Nanobody substitutions against an IS110 family transposase

The starting design is a 120-residue nanobody (VHH), modelled against an IS110 family transposase from Actinomycetes, possibly a single domain of it. All structures are computed, and any claim that one design binds better than another is a prediction, not a measurement.

Target: MEIVYPRVAAIDVHKKQVTVAIRTPGERAGQRRQQVRKLPTYHRSLREMAAWLVEQGVTHVAMEATGIYWKPVFHALSETDAGPLRP

Starting design: QVQLVESGGGLVQAGGSLRLSCAASGSFFSAYDMGWYRQAPGKQREVVATSDSGGRINYADSVKGRFTISRDNDKNTVDLQMNNLKPEDTADYYCRAMRVLRPGLFSFYWGQGTQVTVSS

Predicted starting complex, target first:
Amino acid sequence: MEIVYPRVAAIDVHKKQVTVAIRTPGERAGQRRQQVRKLPTYHRSLREMAAWLVEQGVTHVAMEATGIYWKPVFHALSETDAGPLRP
Amino acid sequence: QVQLVESGGGLVQAGGSLRLSCAASGSFFSAYDMGWYRQAPGKQREVVATSDSGGRINYADSVKGRFTISRDNDKNTVDLQMNNLKPEDTADYYCRAMRVLRPGLFSFYWGQGTQVTVSS
């Protein structure tokens, strides 16, 4: 089974900050475009990050974190919390 | 890979009902956590209802008792029955498939959406 993921994100999670790198197809054949953002680990920032991944058409997300700090990031990505988002 | 196509949106009067359907193509539908989401103009996309691969169902508080999500793994569909519709339910409705492939690796697929408009 071969899997090719043209639109992917890698998220490096720390207590106060996340680093998100998106790799997408570039303008020329065979080129890759990379975009990197650093965000505080506030709920609003994580929800905005999730919206950005949707906007960029990201279909696969790799996440690395130490300890429990991945949980709020996973919740933002999965949207399992049915409550309203903070503005 | 998974492709999702929503259908069933339209215009309905307040108090009415609509049934949305999401047809999934691709392998391993039963392994995906499925959900319905909506986005009203000028707002962020929000969860409406989810049906995970283990059969657990959750609803947003604003739709509990009015909306019902149902899933058919034989037909690769997930439906949203919407009853007693209100103007505030007006939005684009999106189907999502999500799967944990392994610890730390997730896949997400979205449909293109179907518009629901509820007139007062």

Numbering is sequential along each chain, not by an antibody scheme. The binder's CDR3 lies along a target strand, with Gly104, Phe106 and Phe108 making backbone hydrogen bonds to target Met63, Val61 and Thr59, respectively. Binder Arg96 and framework Tyr37 hydrogen-bond to the backbone at the end of a target helix, and framework Trp110 rests on target Val54. Each variant is built on and compared with the best design so far, the incumbent.

Leu105Phe with Phe106Tyr ranks worse than the start. In CDR3, Leu105 lies against target Ala62, and Phe106 against target Val61, Met63 and Phe74. The variant has no reliable pose, so the effect of the added ring and hydroxyl cannot be traced.

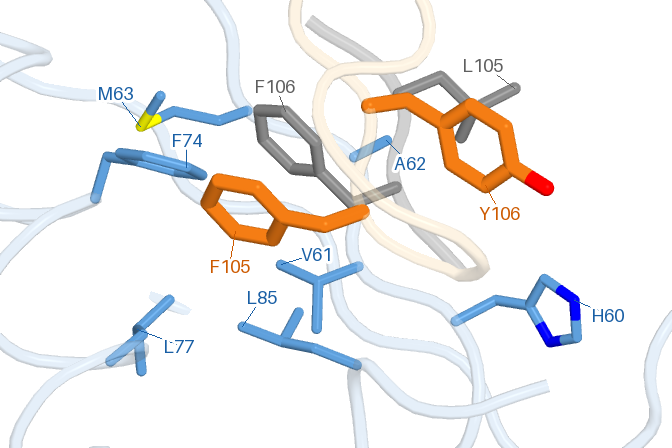
Leu105Phe and Phe106Tyr near target Val61, Ala62, Met63 and Phe74, with old side chains gray, new ones orange and target residues blue. Only one of the repeated predictions is pictured each time, with dashes for its possible hydrogen bonds; a bond that most other predictions lack is treated as absent in the text.

Ser53Arg with Leu105Phe scores above the start and becomes the incumbent. Where leucine reached only target Ala62, Phe105 also covers Tyr5, His60 and Val61. A broad ring plausibly suits this face of the strand. CDR2 position 53 has no consistent contact before or after, though its contribution cannot be excluded.

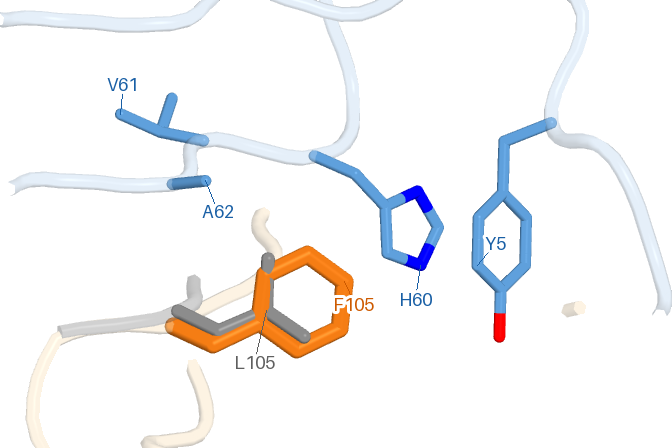
Leu105Phe beside target Tyr5, His60, Val61 and Ala62.

Gly104Met with Phe105Ile ranks far worse, and no convincing pose emerges. Methionine adds bulk where glycine's backbone meets target Met63, while isoleucine removes the ring lying across the strand. Either could disturb the pairing.

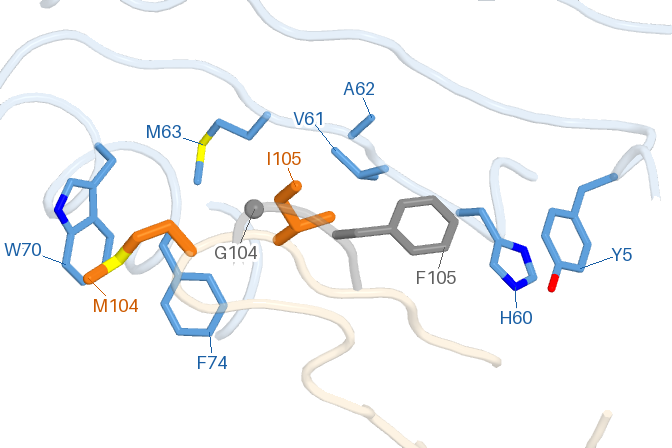
Gly104Met and Phe105Ile laid onto the incumbent's pose, near target Tyr5, His60, Ala62 and Met63.

Arg96Gln with Met98Leu also scores far below the incumbent, without a dependable pose. In CDR3, Arg96 hydrogen-bonds to the backbone of target Ser78, and Met98 contacts target Phe74. Shorter, neutral glutamine may not reach the helix end, and branched leucine may fit less readily than flexible methionine.

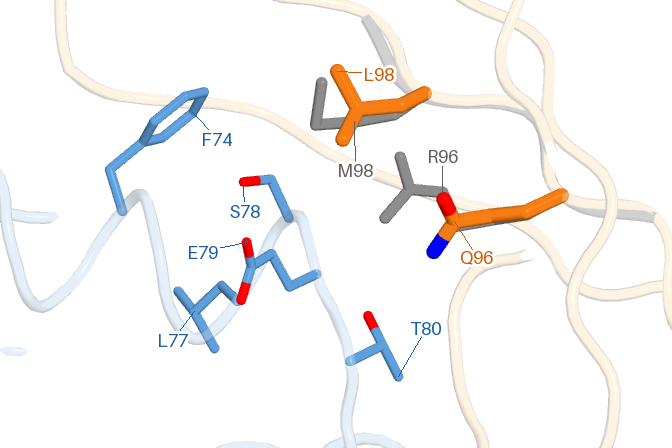
Arg96Gln and Met98Leu laid onto the incumbent's pose, near target Phe74, Leu77 and Ser78.

The variant with Phe105Thr and Ser107Pro ranks far worse and cannot be placed with confidence. Threonine offers much less surface than the ring it replaces. Proline, taking over from a serine that touches target His60, restricts the backbone and removes an amide hydrogen, both usually unfavorable within a strand.

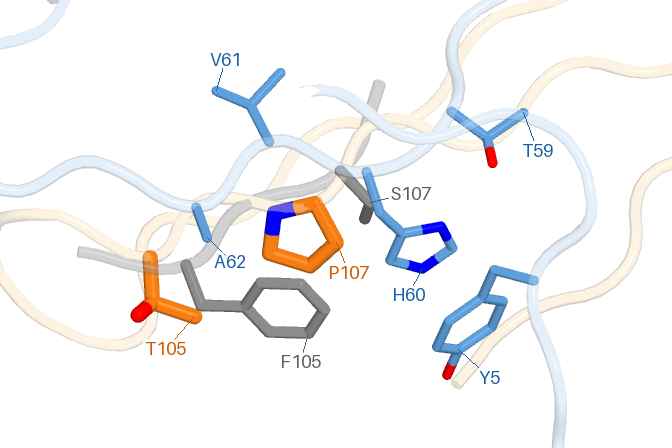
Phe105Thr and Ser107Pro near target Tyr5, His60 and Ala62.

Ser107His with Phe108Ile scores below the incumbent. His107 gains a hydrogen bond to target His60 and contact with Ala62, but the pose shifts. Ile108 pairs with the backbone of target Val61 instead of Thr59, and leans on Leu77 rather than Val61. Binder Gly104 likewise moves from target Met63 to Ala65, and binder Arg96 loses target Ser78. The strand appears to have slipped register, at a cost the new contacts do not repay.

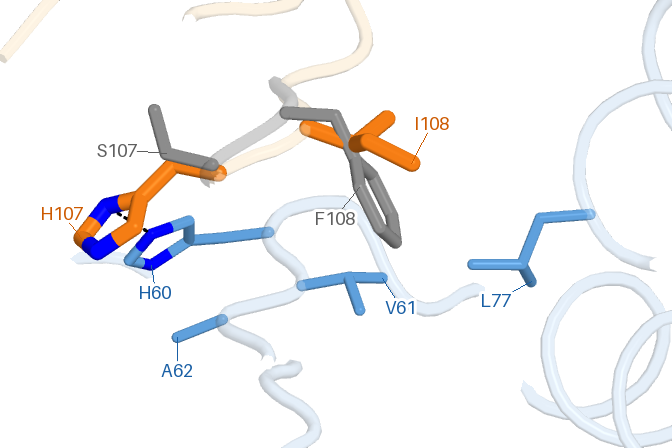
Ser107His and Phe108Ile near target His60, Val61, Ala62 and Leu77, with the old binder laid onto the new pose.

Gly104Ala with Ser107Val ranks far worse, leaving no trustworthy pose. Even a methyl group may crowd the backbone pairing with target Met63 or disfavor a bend that glycine allows. However, valine also puts a branched, nonpolar group beside target His60.

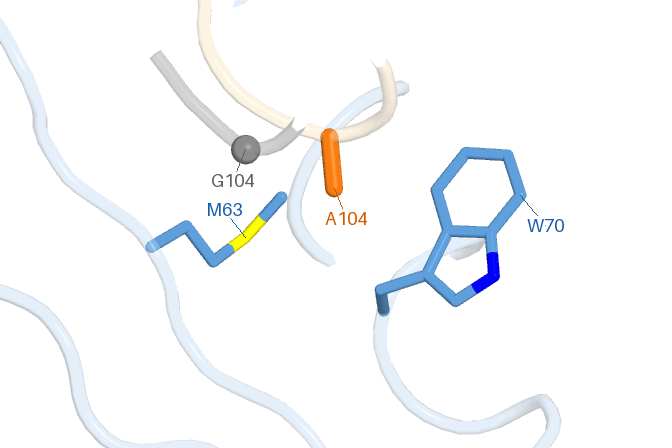
Gly104Ala laid onto the incumbent's pose, near target Met63 and Trp70.

With Gly104Asn and Ser107Thr, the design scores far below the incumbent and again lacks a clear pose. Threonine keeps serine's hydroxyl beside target His60, which points suspicion toward the lost glycine, although branching at 107 remains a possible cause.

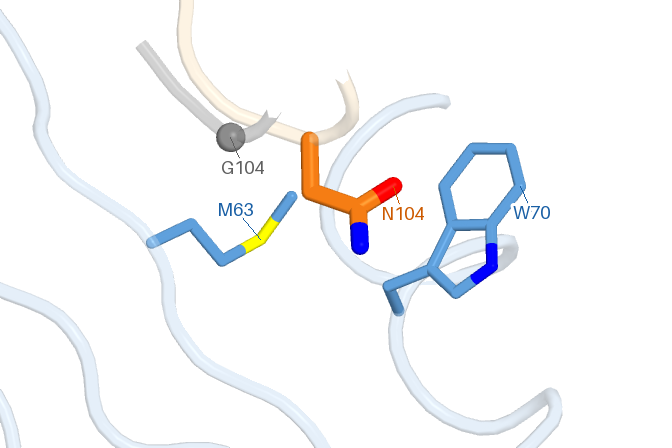
Gly104Asn laid onto the incumbent's pose, near target Met63 and Trp70.

Leu101His with Gly104Ile ranks far worse, and its placement is uncertain. Leu101 in CDR3 only grazes target His60, whereas Gly104 bonds directly to the target strand. The different replacements all faring badly suggest that position 104 needs glycine's small size or flexibility, though none is tested alone.

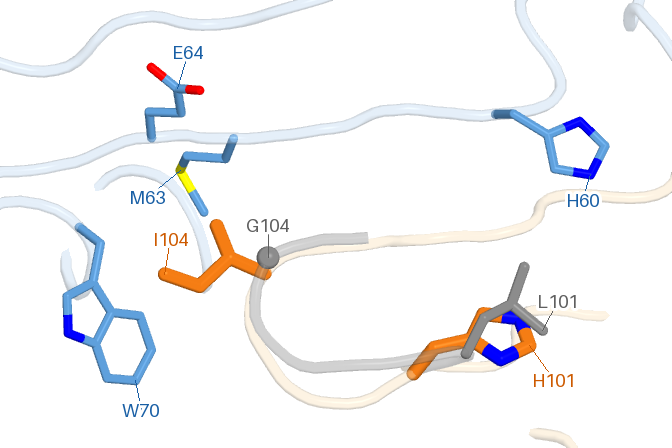
Leu101His and Gly104Ile near target His60, Met63, Glu64 and Trp70.

Asp33Leu with Phe106Tyr ranks far better, and both are carried forward. In CDR1, Asp33 had no stable contact, while Leu33 brushes target Ser78 and Thr80. Tyr106 keeps phenylalanine's backbone bond and its contacts with target Val61, Met63, Phe74 and Leu77. The pose shifts: binder Asn58 gains target Thr80 and Asp81, while binder Tyr37 and Arg96 give up some contact with target Ser78, and Phe105 leaves target Tyr5.

Removing a negative charge near the target's acidic Glu79 and Asp81 may help, but neither substitution is isolated. Phe105 and Tyr106 ranked worse together on the starting design, so their effect seems to depend on the surrounding sequence.

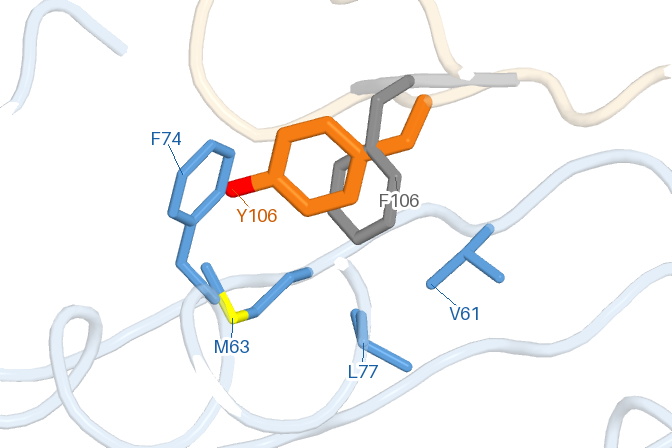
Phe106Tyr among target Val61, Met63, Phe74 and Leu77.

Reverting with Phe105Leu and Tyr106Phe scores below the new incumbent. Leu105 retains target Ala62 but loses His60 and Val61, while Phe106 keeps the same partners as tyrosine. Binder Asn58 also loses its hydrogen bond to target Asp81. The pair therefore helps in this background, plausibly in part through wider coverage of the strand.

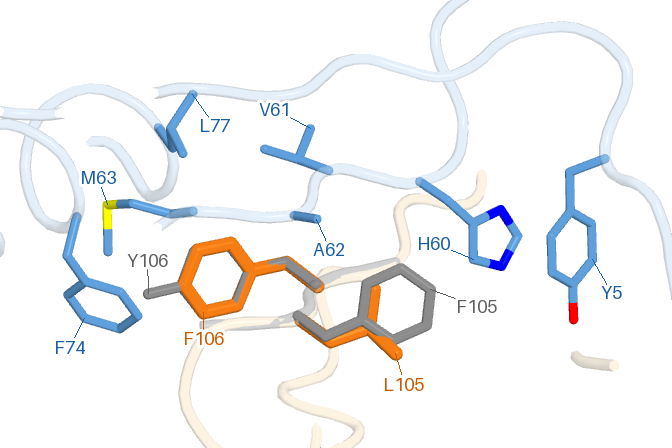
Phe105Leu and Tyr106Phe beside target His60, Val61, Ala62, Met63 and Phe74.

Phe28Thr with Ile57Thr ranks better and takes over as incumbent. Neither position, in CDR1 and CDR2 respectively, touches the target consistently before or after, and binder Asn58 loses its contacts with target Thr80 and Asp81. Both substitutions make the loops more polar, but the contacts do not explain the gain.

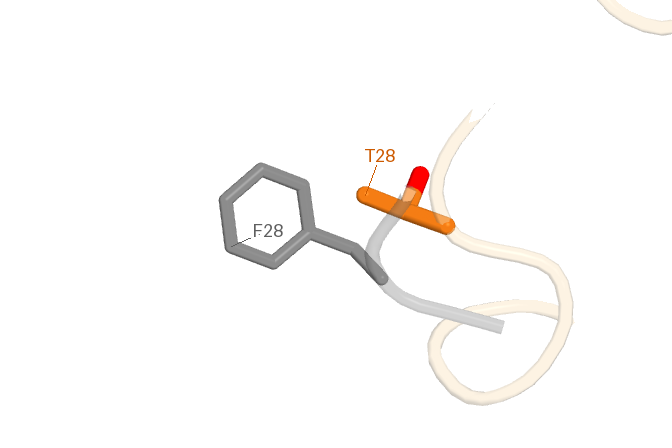
Phe28Thr, with no target residue close enough to be drawn.

Leu33Gly with Pro103Ala scores far below the incumbent. The light contacts of Leu33 with target Phe74, Ser78 and Thr80 disappear, as does that of CDR3 Pro103 with target Pro87. Binder Thr50 also loses its hydrogen bond to target Glu79, and binder Val100 leaves target Pro87. Both substitutions add flexibility, so the original residues may serve to hold their neighbors in place.

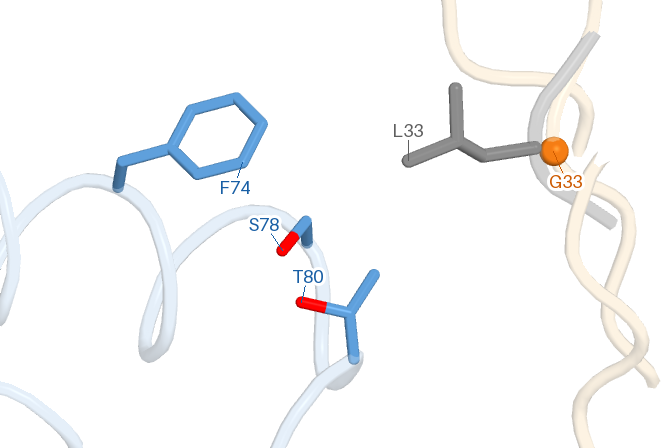
Leu33Gly near target Phe74, Ser78 and Thr80.

Arg56Lys with Phe108Glu ranks far worse and yields no credible pose. Arg56 in CDR2 only skims target Asp81 and Gly83, and lysine preserves its charge. The likelier cause is glutamate, which puts a charge where Phe108 lies against nonpolar target Val61 and Leu77.

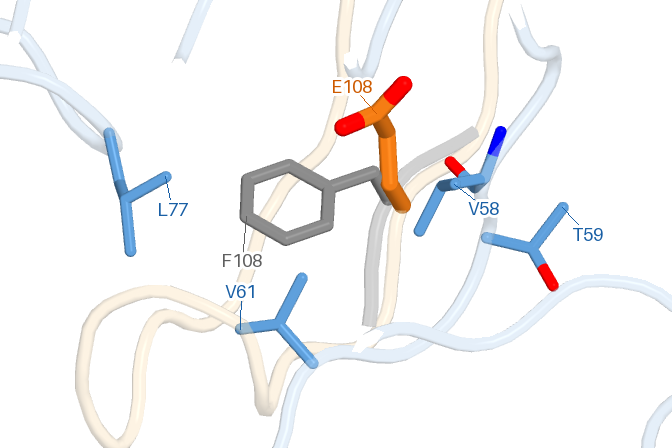
Phe108Glu laid onto the incumbent's pose, near target Thr59, Val61 and Leu77.

Together, Pro103Leu and Phe105Leu score far below the incumbent. Leu105 again reaches only target Ala62, giving up Tyr5, His60 and Val61. Leu103 loses proline's slight contact with target Pro87, and binder Val100 loses Pro87 too. Reduced coverage and a looser loop could both contribute.

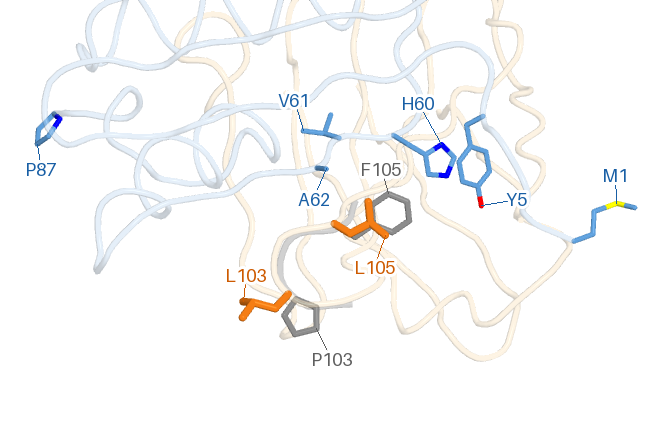
Pro103Leu and Phe105Leu near target Tyr5, His60, Ala62 and Pro87.

Arg96Asn with Tyr106Ile ranks far worse, with no well-defined pose. In the incumbent, Arg96 hydrogen-bonds to the backbone of target Leu77 and Ser78, probably beyond asparagine's reach. Tyr106 sits among the target's nonpolar residues and now also contacts Pro87 and hydrogen-bonds to its backbone. Isoleucine offers neither a ring nor a hydroxyl.

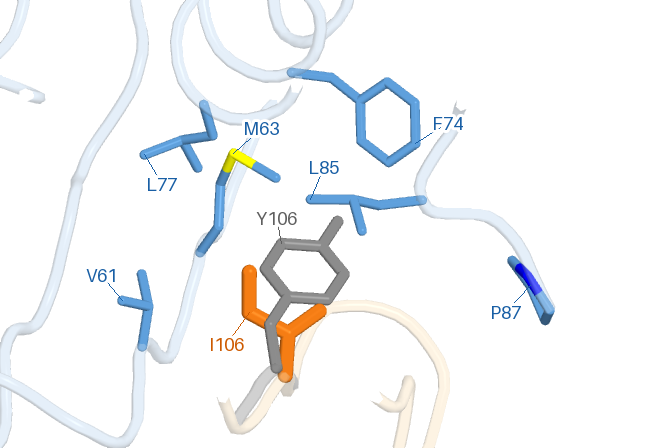
Tyr106Ile among target Val61, Met63, Phe74, Leu77 and Pro87.

Pro103Gly with Tyr106Phe scores far below the incumbent and has no reliable pose. Phenylalanine lacks the hydroxyl that presumably bonds to target Pro87, while glycine frees a backbone that proline restrained. An earlier variant with Tyr106Phe kept its pose, which hints that losing proline matters.

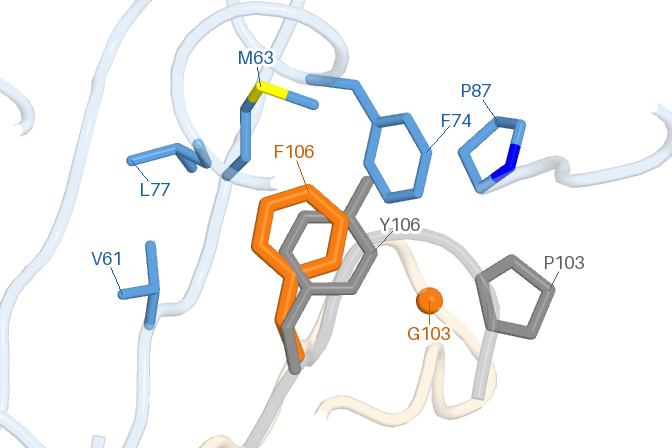
Pro103Gly and Tyr106Phe near target Val61, Met63, Phe74 and Pro87.

The best design overall carries Phe28Thr, Asp33Leu, Ser53Arg, Ile57Thr, Leu105Phe and Phe106Tyr. It ranks far better than the start, and its interface is predicted with confidence.

Final design: QVQLVESGGGLVQAGGSLRLSCAASGSTFSAYLMGWYRQAPGKQREVVATSDRGGRTNYADSVKGRFTISRDNDKNTVDLQMNNLKPEDTADYYCRAMRVLRPGFYSFYWGQGTQVTVSS

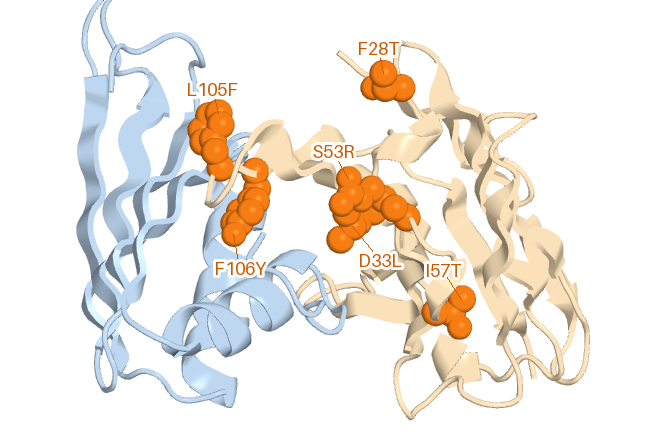
The final complex, with the target pale blue, the binder pale orange and side chains that differ from the start as orange spheres.

Against this target, the predictions favor a CDR3 that pairs backbone to backbone with target Thr59, Val61 and Met63. They favor binder Pro103 and Gly104 leading into that strand, Phe105 spanning target Tyr5 and His60 through Ala62, and a small serine at 107. On the other face, they favor Tyr106 among target Val61, Met63, Phe74, Leu77 and Pro87, and Phe108 against target Val61 and Leu77.

At the target helix, the preferred binder residues are a long hydrogen-bond donor, Arg96, and nonpolar Met98 and Leu33. Binder Tyr37, Val47 and Thr50 meet target Glu79, while binder Arg45 and Trp110 cover target Val54.

The predictions argue against any side chain at 104, replacing Pro103, shortening Arg96, removing the rings at 105, 106 or 108, and placing a charge at 108. Because every substitution is tested with a partner, these preferences are inferences, firmest where several variants agree.